Designing a minibinder for a ChsH2 rubredoxin-like zinc ribbon protein

Target, a ChsH2 rubredoxin-like zinc ribbon domain-containing protein from Nitrososphaerota: MSFESELKKGRFAVGQCTKCNRVSWPPSESCNNCFGEMVQRPVKEPGTIIECSAIDGKAFAMAEFEGVIRILGSIPEKNLEPGHKVKITRCGFDQTPKFTFALI

Starting binder, 75 residues: DNEEERFERIKRRAKRLLEMQLSQQYGAEVRVKKFTLEYLDKKKKRYKANAEVELRDKNGKLRREKKEILFFSAN

Co-folded model of the target and the binder:
């Protein structure tokens, strides 16, 4: 199952090795660390904002999930600060991955 | 440790985030031509950036726009 097709369905799935438990995104067919079998599963939330920017009244945040997965998403809330916890409220794919976050 | 080097790393991260954000907003590749960064609040790691950006419009013509950015970083 491609990560693009999962995103188009509104699902954000990461890869996790069944042998060493390492998580990666985009998912691979085999683990790059131990060559173990990879499975796909929903990302574990929440994520943490590590950087954010606001331009023309629109805000984006780079959020880190599971300590290793960093993704960029739009965020409608104001007064963002790094360290805030977020959840993914929408994901998709249109030429590139698209994510929307909400503070929690 | 060198404060100038740390500031330049933050500036590079802010520029990259700007490029990524604008590329998503416009649905096209955006190039940052000029980029300056300054502290708004050093203790809270808040920054103001000014950029001149270049993008292609629907007719393929290059356009330049000026953007003001608020940037926040954990480190």
């Amino acid at each position: 199952m491609s990560f693009e097709s999962e995103l188009k369905k509104g699902r954000f799935a990461v890869g996790q090795c069944t042998k060493c438990n390492r998580v990666s995104w985009p998912p691979s067919e085999s683990c790059n660390n131990c060559f173990g079998e990879m499975v796909q599963r929903p990302v574990k939330e929440p994520g943490t904002i590590i950087e954010c920017s606001a331009i023309d009244g629109k805000a984006f945040a780079m959020a880190e999930f599971e300590g290793v997965i960093r993704i960029l998403g739009s965020i409608p809330e104001k007064n963002l600060e790094p360290g805030h916890k977020v959840k993914i409220t929408r994901c998709g794919f249109d030429q590139t991955p698209k994510f929307t976050f909400a503070l929690i | 440790d060198n404060e100038e080097e740390r500031f330049e790393r933050i500036k590079r991260r802010a520029k990259r985030l700007l490029e990524m954000q604008l590329s998503q907003q416009y649905g096209a590749e955006v190039r940052v031509k000029k980029f300056t960064l300054e502290y708004l609040d050093k203790k809270k790691k808040r920054y103001k950036a000014n950029a001149e950006v270049e993008l292609r419009d629907k007719n393929g013509k290059l356009r330049r726009e000026k953007k003001e950015i608020l940037f926040f970083s954990a480190n």

The site centred on the target strand from Ile50 to Ile55. The binder's third strand paired with it through backbone hydrogen bonds, while its first helix lay across that strand and target Phe60, Met62 and Leu72. All structures and effects on binding here were computed, not measured. Each candidate was built on, and compared with, the best design so far, called the template.

1. The glutamine 21 to serine variant was predicted to keep the template's affinity. This helix glutamine had hydrogen-bonded to target Ser53 and the Lys58 backbone and touched Ile55 and Phe60. Serine reached only Phe60, suggesting those hydrogen bonds were dispensable.

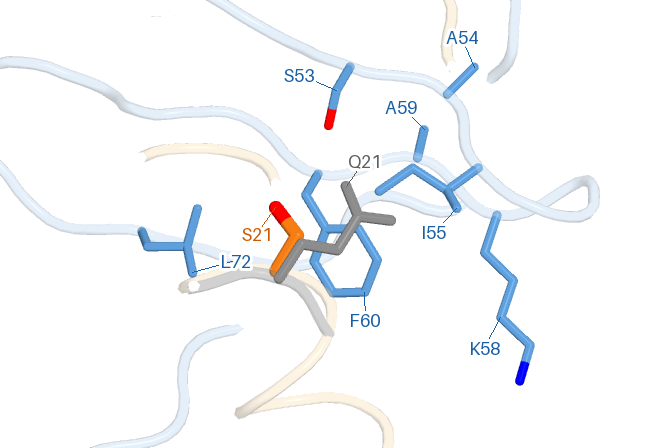
Glutamine 21 to serine near target Ser53, Ile55 and Phe60, with the old side chain gray, the new one orange and the target blue. Each close-up shows one of several predicted models, with close polar atoms joined by dashes; only those that persist from model to model count as bonds in the text.

2. The glutamine 24 to glutamate variant performed worse than the template in the model. This helix position gained a salt bridge to target Lys98 and kept Phe60 but lost Leu72. A charge beside that hydrophobic patch may have cost more than the bridge returned.

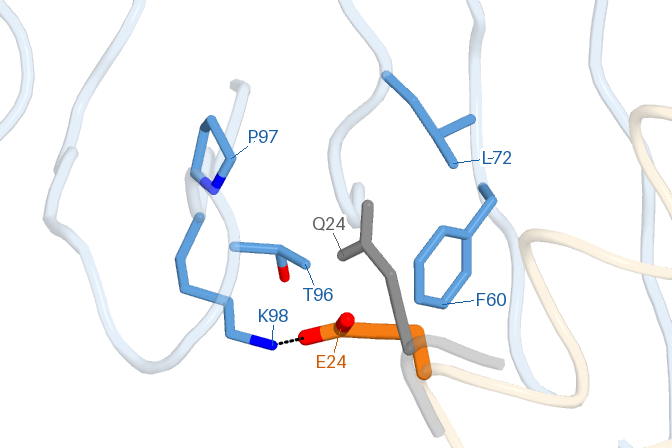
Glutamine 24 to glutamate near target Phe60, Leu72 and Lys98.

3. With serine 73 changed to tyrosine, predicted binding suffered badly. Both residues, on the pairing strand, only grazed target Ile50, Glu51 and Pro82, though binder Leu17 slipped off Glu51. The contacts did little to explain so large a drop.

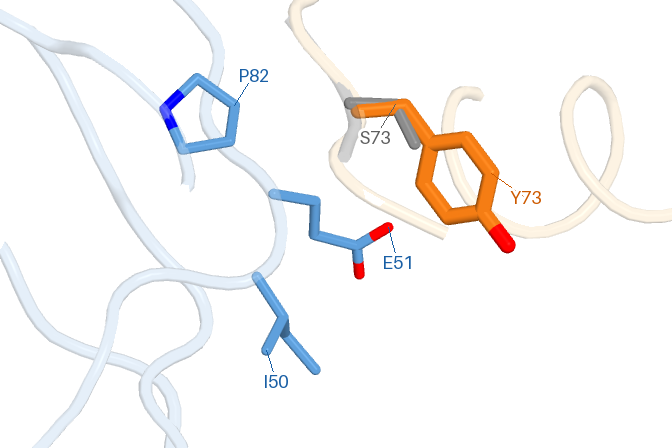
Serine 73 to tyrosine near target Ile50, Glu51 and Pro82.

4. Arginine 13 to lysine with glutamine 25 to methionine was expected to leave affinity about level. In the helix, Lys13 touched target Glu51 without arginine's salt bridge, while Met25 kept target Phe60 but let go of Lys58. Neither lost contact appeared essential.

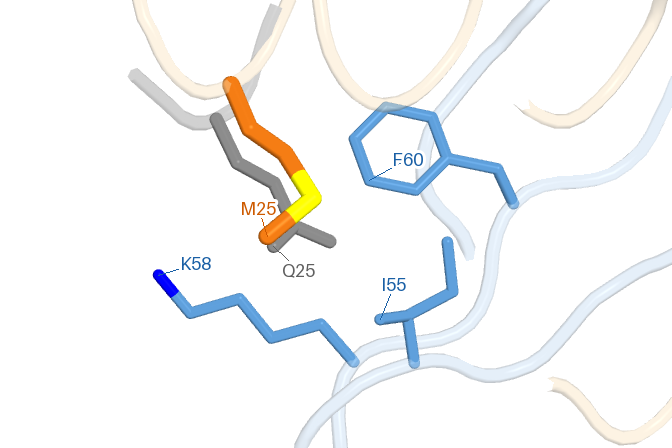
Glutamine 25 to methionine near target Ile55, Lys58 and Phe60.

5. Phenylalanine 71 to leucine with serine 73 to aspartate performed far worse in the model. Binder Phe71 had rested against target Glu51, but this candidate could not be placed reliably, leaving no contacts to compare. Aspartate might have repelled Glu51, though either substitution could have been responsible.

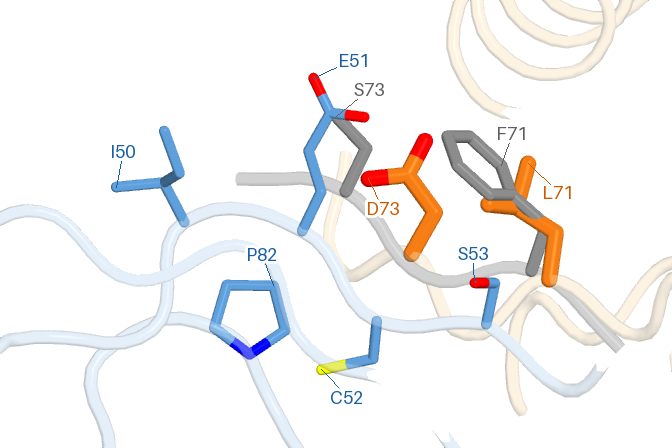
Phenylalanine 71 to leucine and serine 73 to aspartate near target Ile50, Glu51 and Pro82.

6. With serine 73 changed to isoleucine, computed binding suffered. Isoleucine made firmer contact with target Glu51, while binder Phe71 moved from Glu51 to Ser53. Taken with the tyrosine result, this suggested that position 73 suited a small side chain.

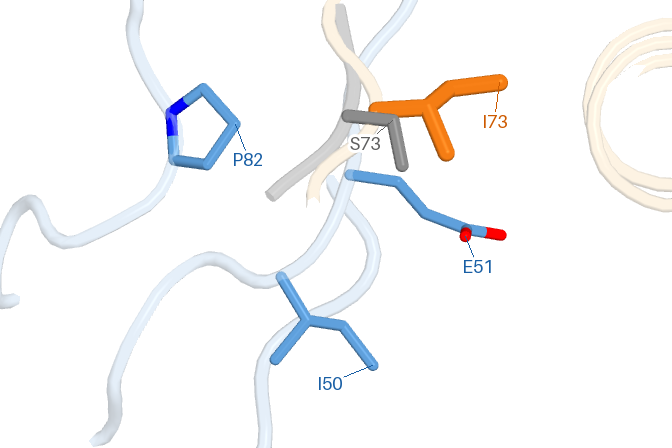
Serine 73 to isoleucine near target Ile50, Glu51 and Pro82.

7. The lysine 15 to leucine variant was predicted to match the template's affinity. Neither side chain at this helix position made lasting contact with the target, which probably explained the indifference.

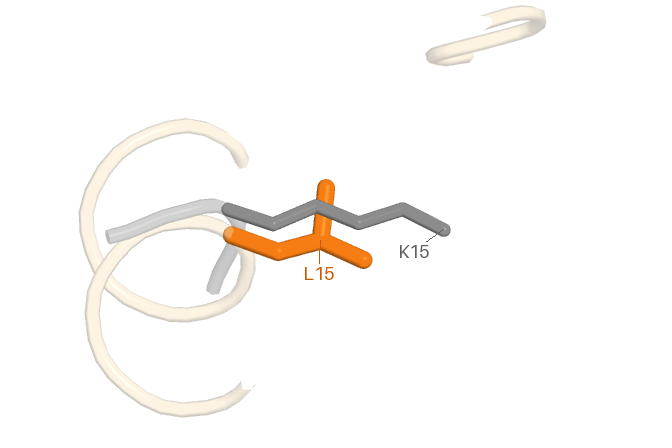
Lysine 15 to leucine, with no target residue close enough to draw.

8. Glutamine 21 to leucine with serine 73 to valine performed far worse in the model. Leu21 lost glutamine's hydrogen bonds but touched target Ile55, Phe60 and Leu72, while Val73 merely brushed Ile50 and Pro82. Binder Leu17 came away from target Glu51, Cys52 and Ser53. Earlier results made valine a suspect, but neither substitution was tested alone.

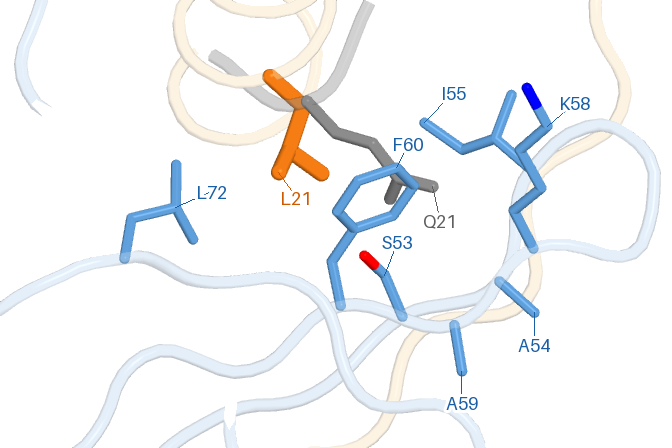
Glutamine 21 to leucine near target Ile55, Phe60 and Leu72.

9. With glutamine 25 changed to tryptophan, predicted binding suffered heavily. The ring kept glutamine's contacts with target Lys58 and Phe60, yet binder Leu17 again left Glu51, Cys52 and Ser53. The added bulk may have shifted the helix.

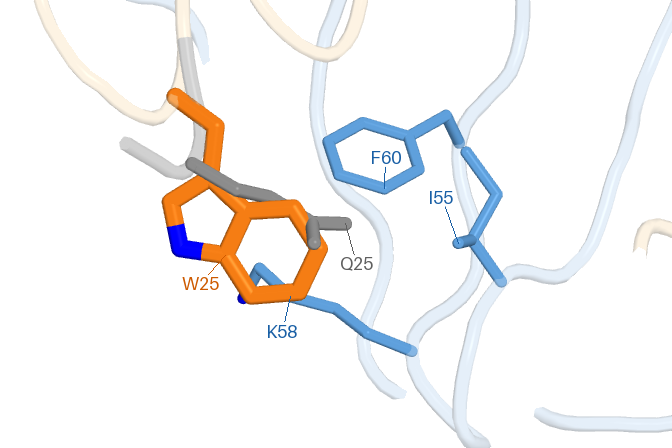
Glutamine 25 to tryptophan near target Ile55, Lys58 and Phe60.

10. The arginine 13 to alanine variant was expected to retain the template's affinity. Alanine gave up the salt bridge and hardly reached target Glu51. The bridge apparently added little, as is common when water competes for exposed charges.

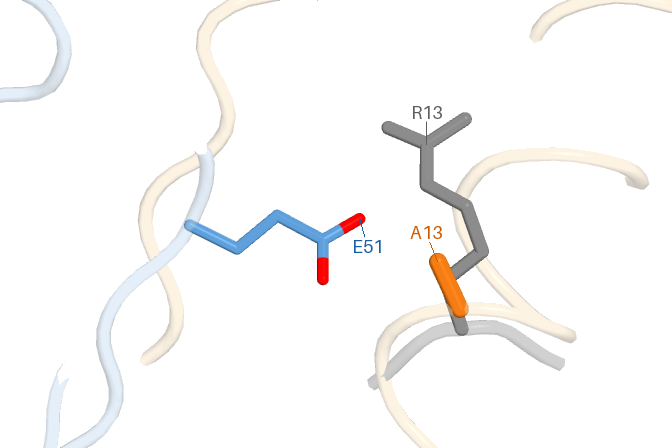
Arginine 13 to alanine near target Glu51.

11. The phenylalanine 72 to glutamine variant performed better in the model and became the template. Glutamine kept the backbone hydrogen bond to target Cys52 and the contact with Pro82, but no longer packed against Cys52. A flexible polar side chain may have suited this strand edge better than a ring, although no new contact explained the gain.

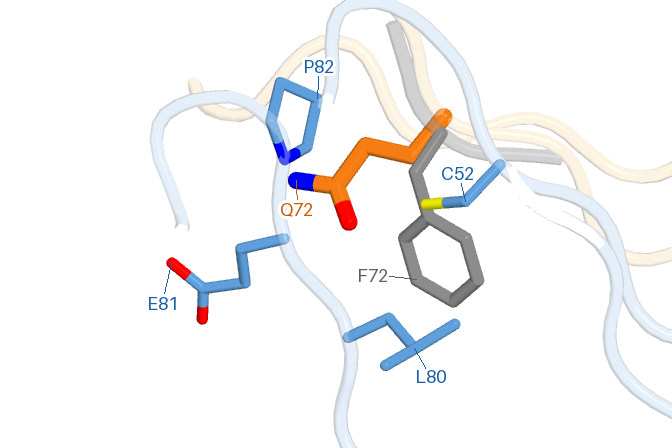
Phenylalanine 72 to glutamine near target Cys52 and Pro82.

12. With arginine 13 changed to methionine and leucine 22 to isoleucine, computed binding suffered. Met13 touched target Glu51 without a salt bridge, Ile22 still met target Ile55, and binder Gln25 lost Phe60. Since losing the bridge had been tolerated before, isoleucine's branching, less comfortable in a helix, was a possible but unproven cause.

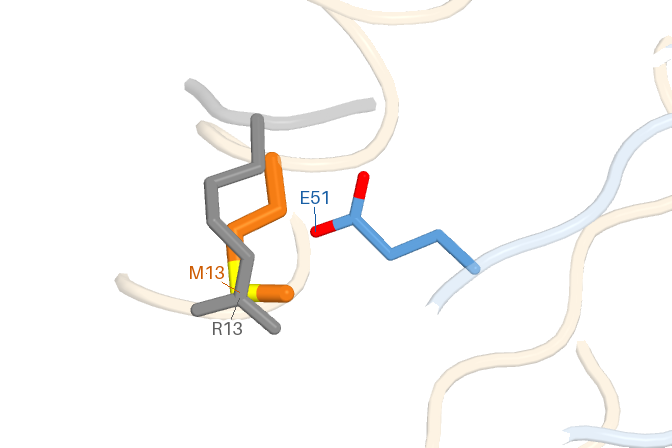
Arginine 13 to methionine near target Glu51.

13. The glutamine 25 to lysine variant was predicted to lose much affinity. Lysine held neither of glutamine's partners, target Lys58 and Phe60, and binder Gln21, Leu22 and Gln24 also lost contacts. Repulsion from Lys58 plausibly loosened this end of the helix.

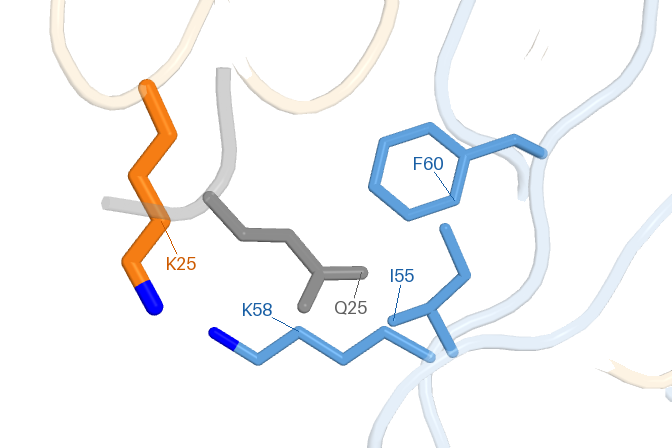
Glutamine 25 to lysine near target Ile55, Lys58 and Phe60.

14. Glutamine 72 to tyrosine with alanine 74 to valine performed far worse in the model. Both kept their backbone hydrogen bonds, while Tyr72 added packing against target Cys52 and Val74, in the following loop, against Pro82. The penalty despite extra contact hinted at crowding by either or both.

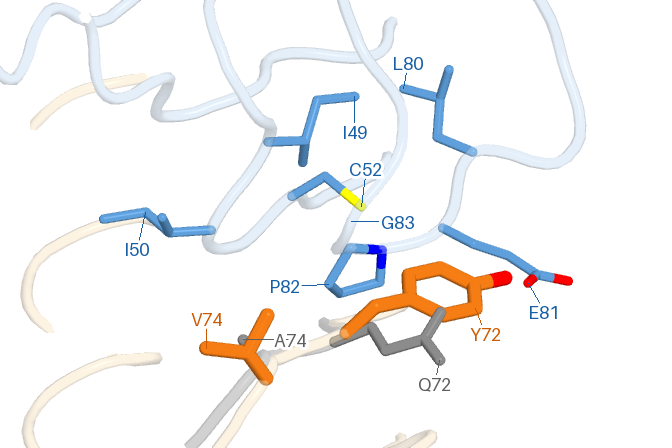
Glutamine 72 to tyrosine and alanine 74 to valine near target Ile50, Cys52 and Pro82.

15. With glutamine 21 changed to histidine and phenylalanine 71 to tyrosine, predicted binding improved, and this candidate became the template. His21 kept only target Phe60, while Tyr71 stayed against Glu51 and added a hydrogen bond, a natural pairing of hydroxyl and carboxylate. Binder Leu17 exchanged target Cys52 and Ser53 for Glu51, Phe60 and Met62. The new bond or the reseated helix could have helped, so neither substitution could take sole credit.

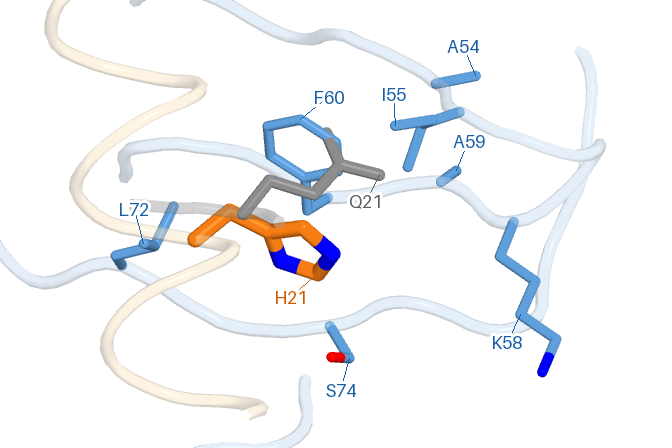
Glutamine 21 to histidine near target Ile55, Lys58 and Phe60.

16. The leucine 17 to phenylalanine variant was expected to lose affinity. Leucine had nestled among target Glu51, Phe60, Met62 and Leu72. The ring added Cys52, Ser53 and Ala61 but lost Phe60, and binder Leu70 lost its backbone hydrogen bond to Ser53. A rigid ring probably fitted this spot less well.

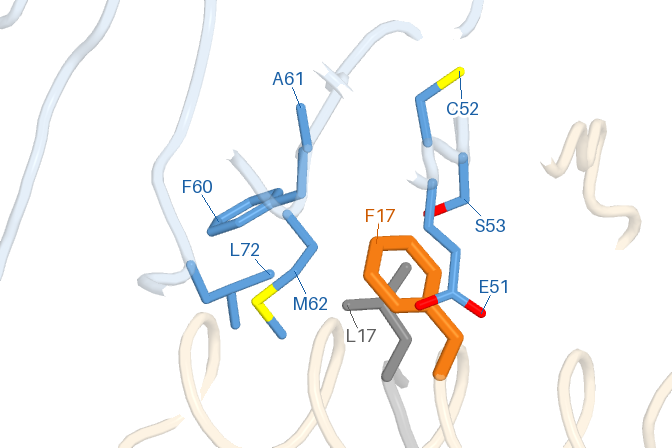
Leucine 17 to phenylalanine near target Glu51, Phe60, Met62 and Leu72.

17. Leucine 17 to methionine with leucine 18 to alanine performed on par with the template in the model and was not kept. Met17 reached the same new target residues as phenylalanine while retaining Phe60, perhaps through its flexibility. Position 18 only skimmed target Ile55 and Phe60 before and after.

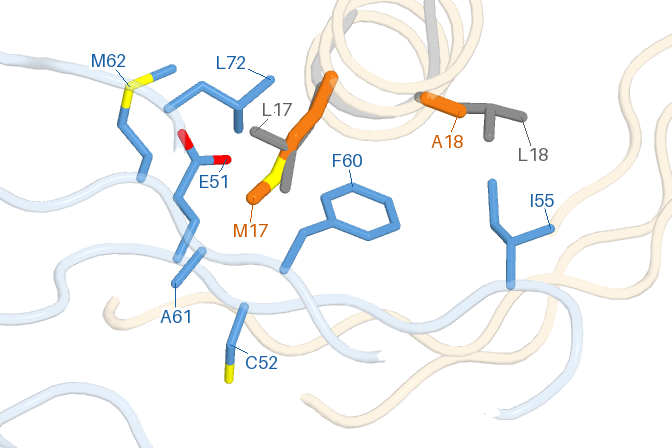
Leucine 17 to methionine and leucine 18 to alanine near target Ile55, Phe60 and Met62.

The best design was candidate 15, carrying glutamine 21 to histidine, phenylalanine 71 to tyrosine and phenylalanine 72 to glutamine. It was predicted to bind far better than the starting binder, with a confidently modelled interface.

Final binder: DNEEERFERIKRRAKRLLEMHLSQQYGAEVRVKKFTLEYLDKKKKRYKANAEVELRDKNGKLRREKKEILYQSAN

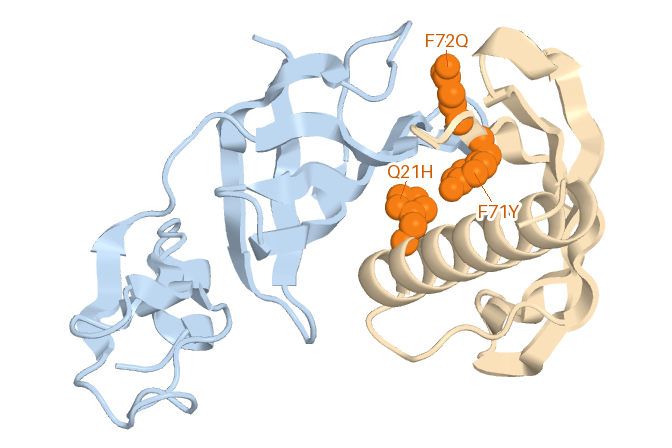
The final complex, with the target pale blue, the binder pale orange and the changed side chains as orange spheres.

The predictions favored a binder strand whose backbone, at positions 70, 72 and 74, paired with target Ala54, Cys52 and Ile50. Along that strand they favored tyrosine at 71 facing target Glu51, glutamine over an aromatic ring at 72, and small residues at 73 and probably 74. Binder Ile69 covered target Ile55, while binder Lys67 and Arg46 formed salt bridges with target Asp56 and Glu81, though none of these was varied.

In the helix, the predictions favored leucine or methionine at 17, alongside Met20, against the target's hydrophobic patch of Phe60, Met62 and Leu72. Histidine at 21 and neutral glutamines at 24 and 25 completed the best design, while positions 13, 15 and 18 appeared tolerant. The things to avoid were phenylalanine at 17, glutamate at 24, lysine or tryptophan at 25, and extra bulk at 73.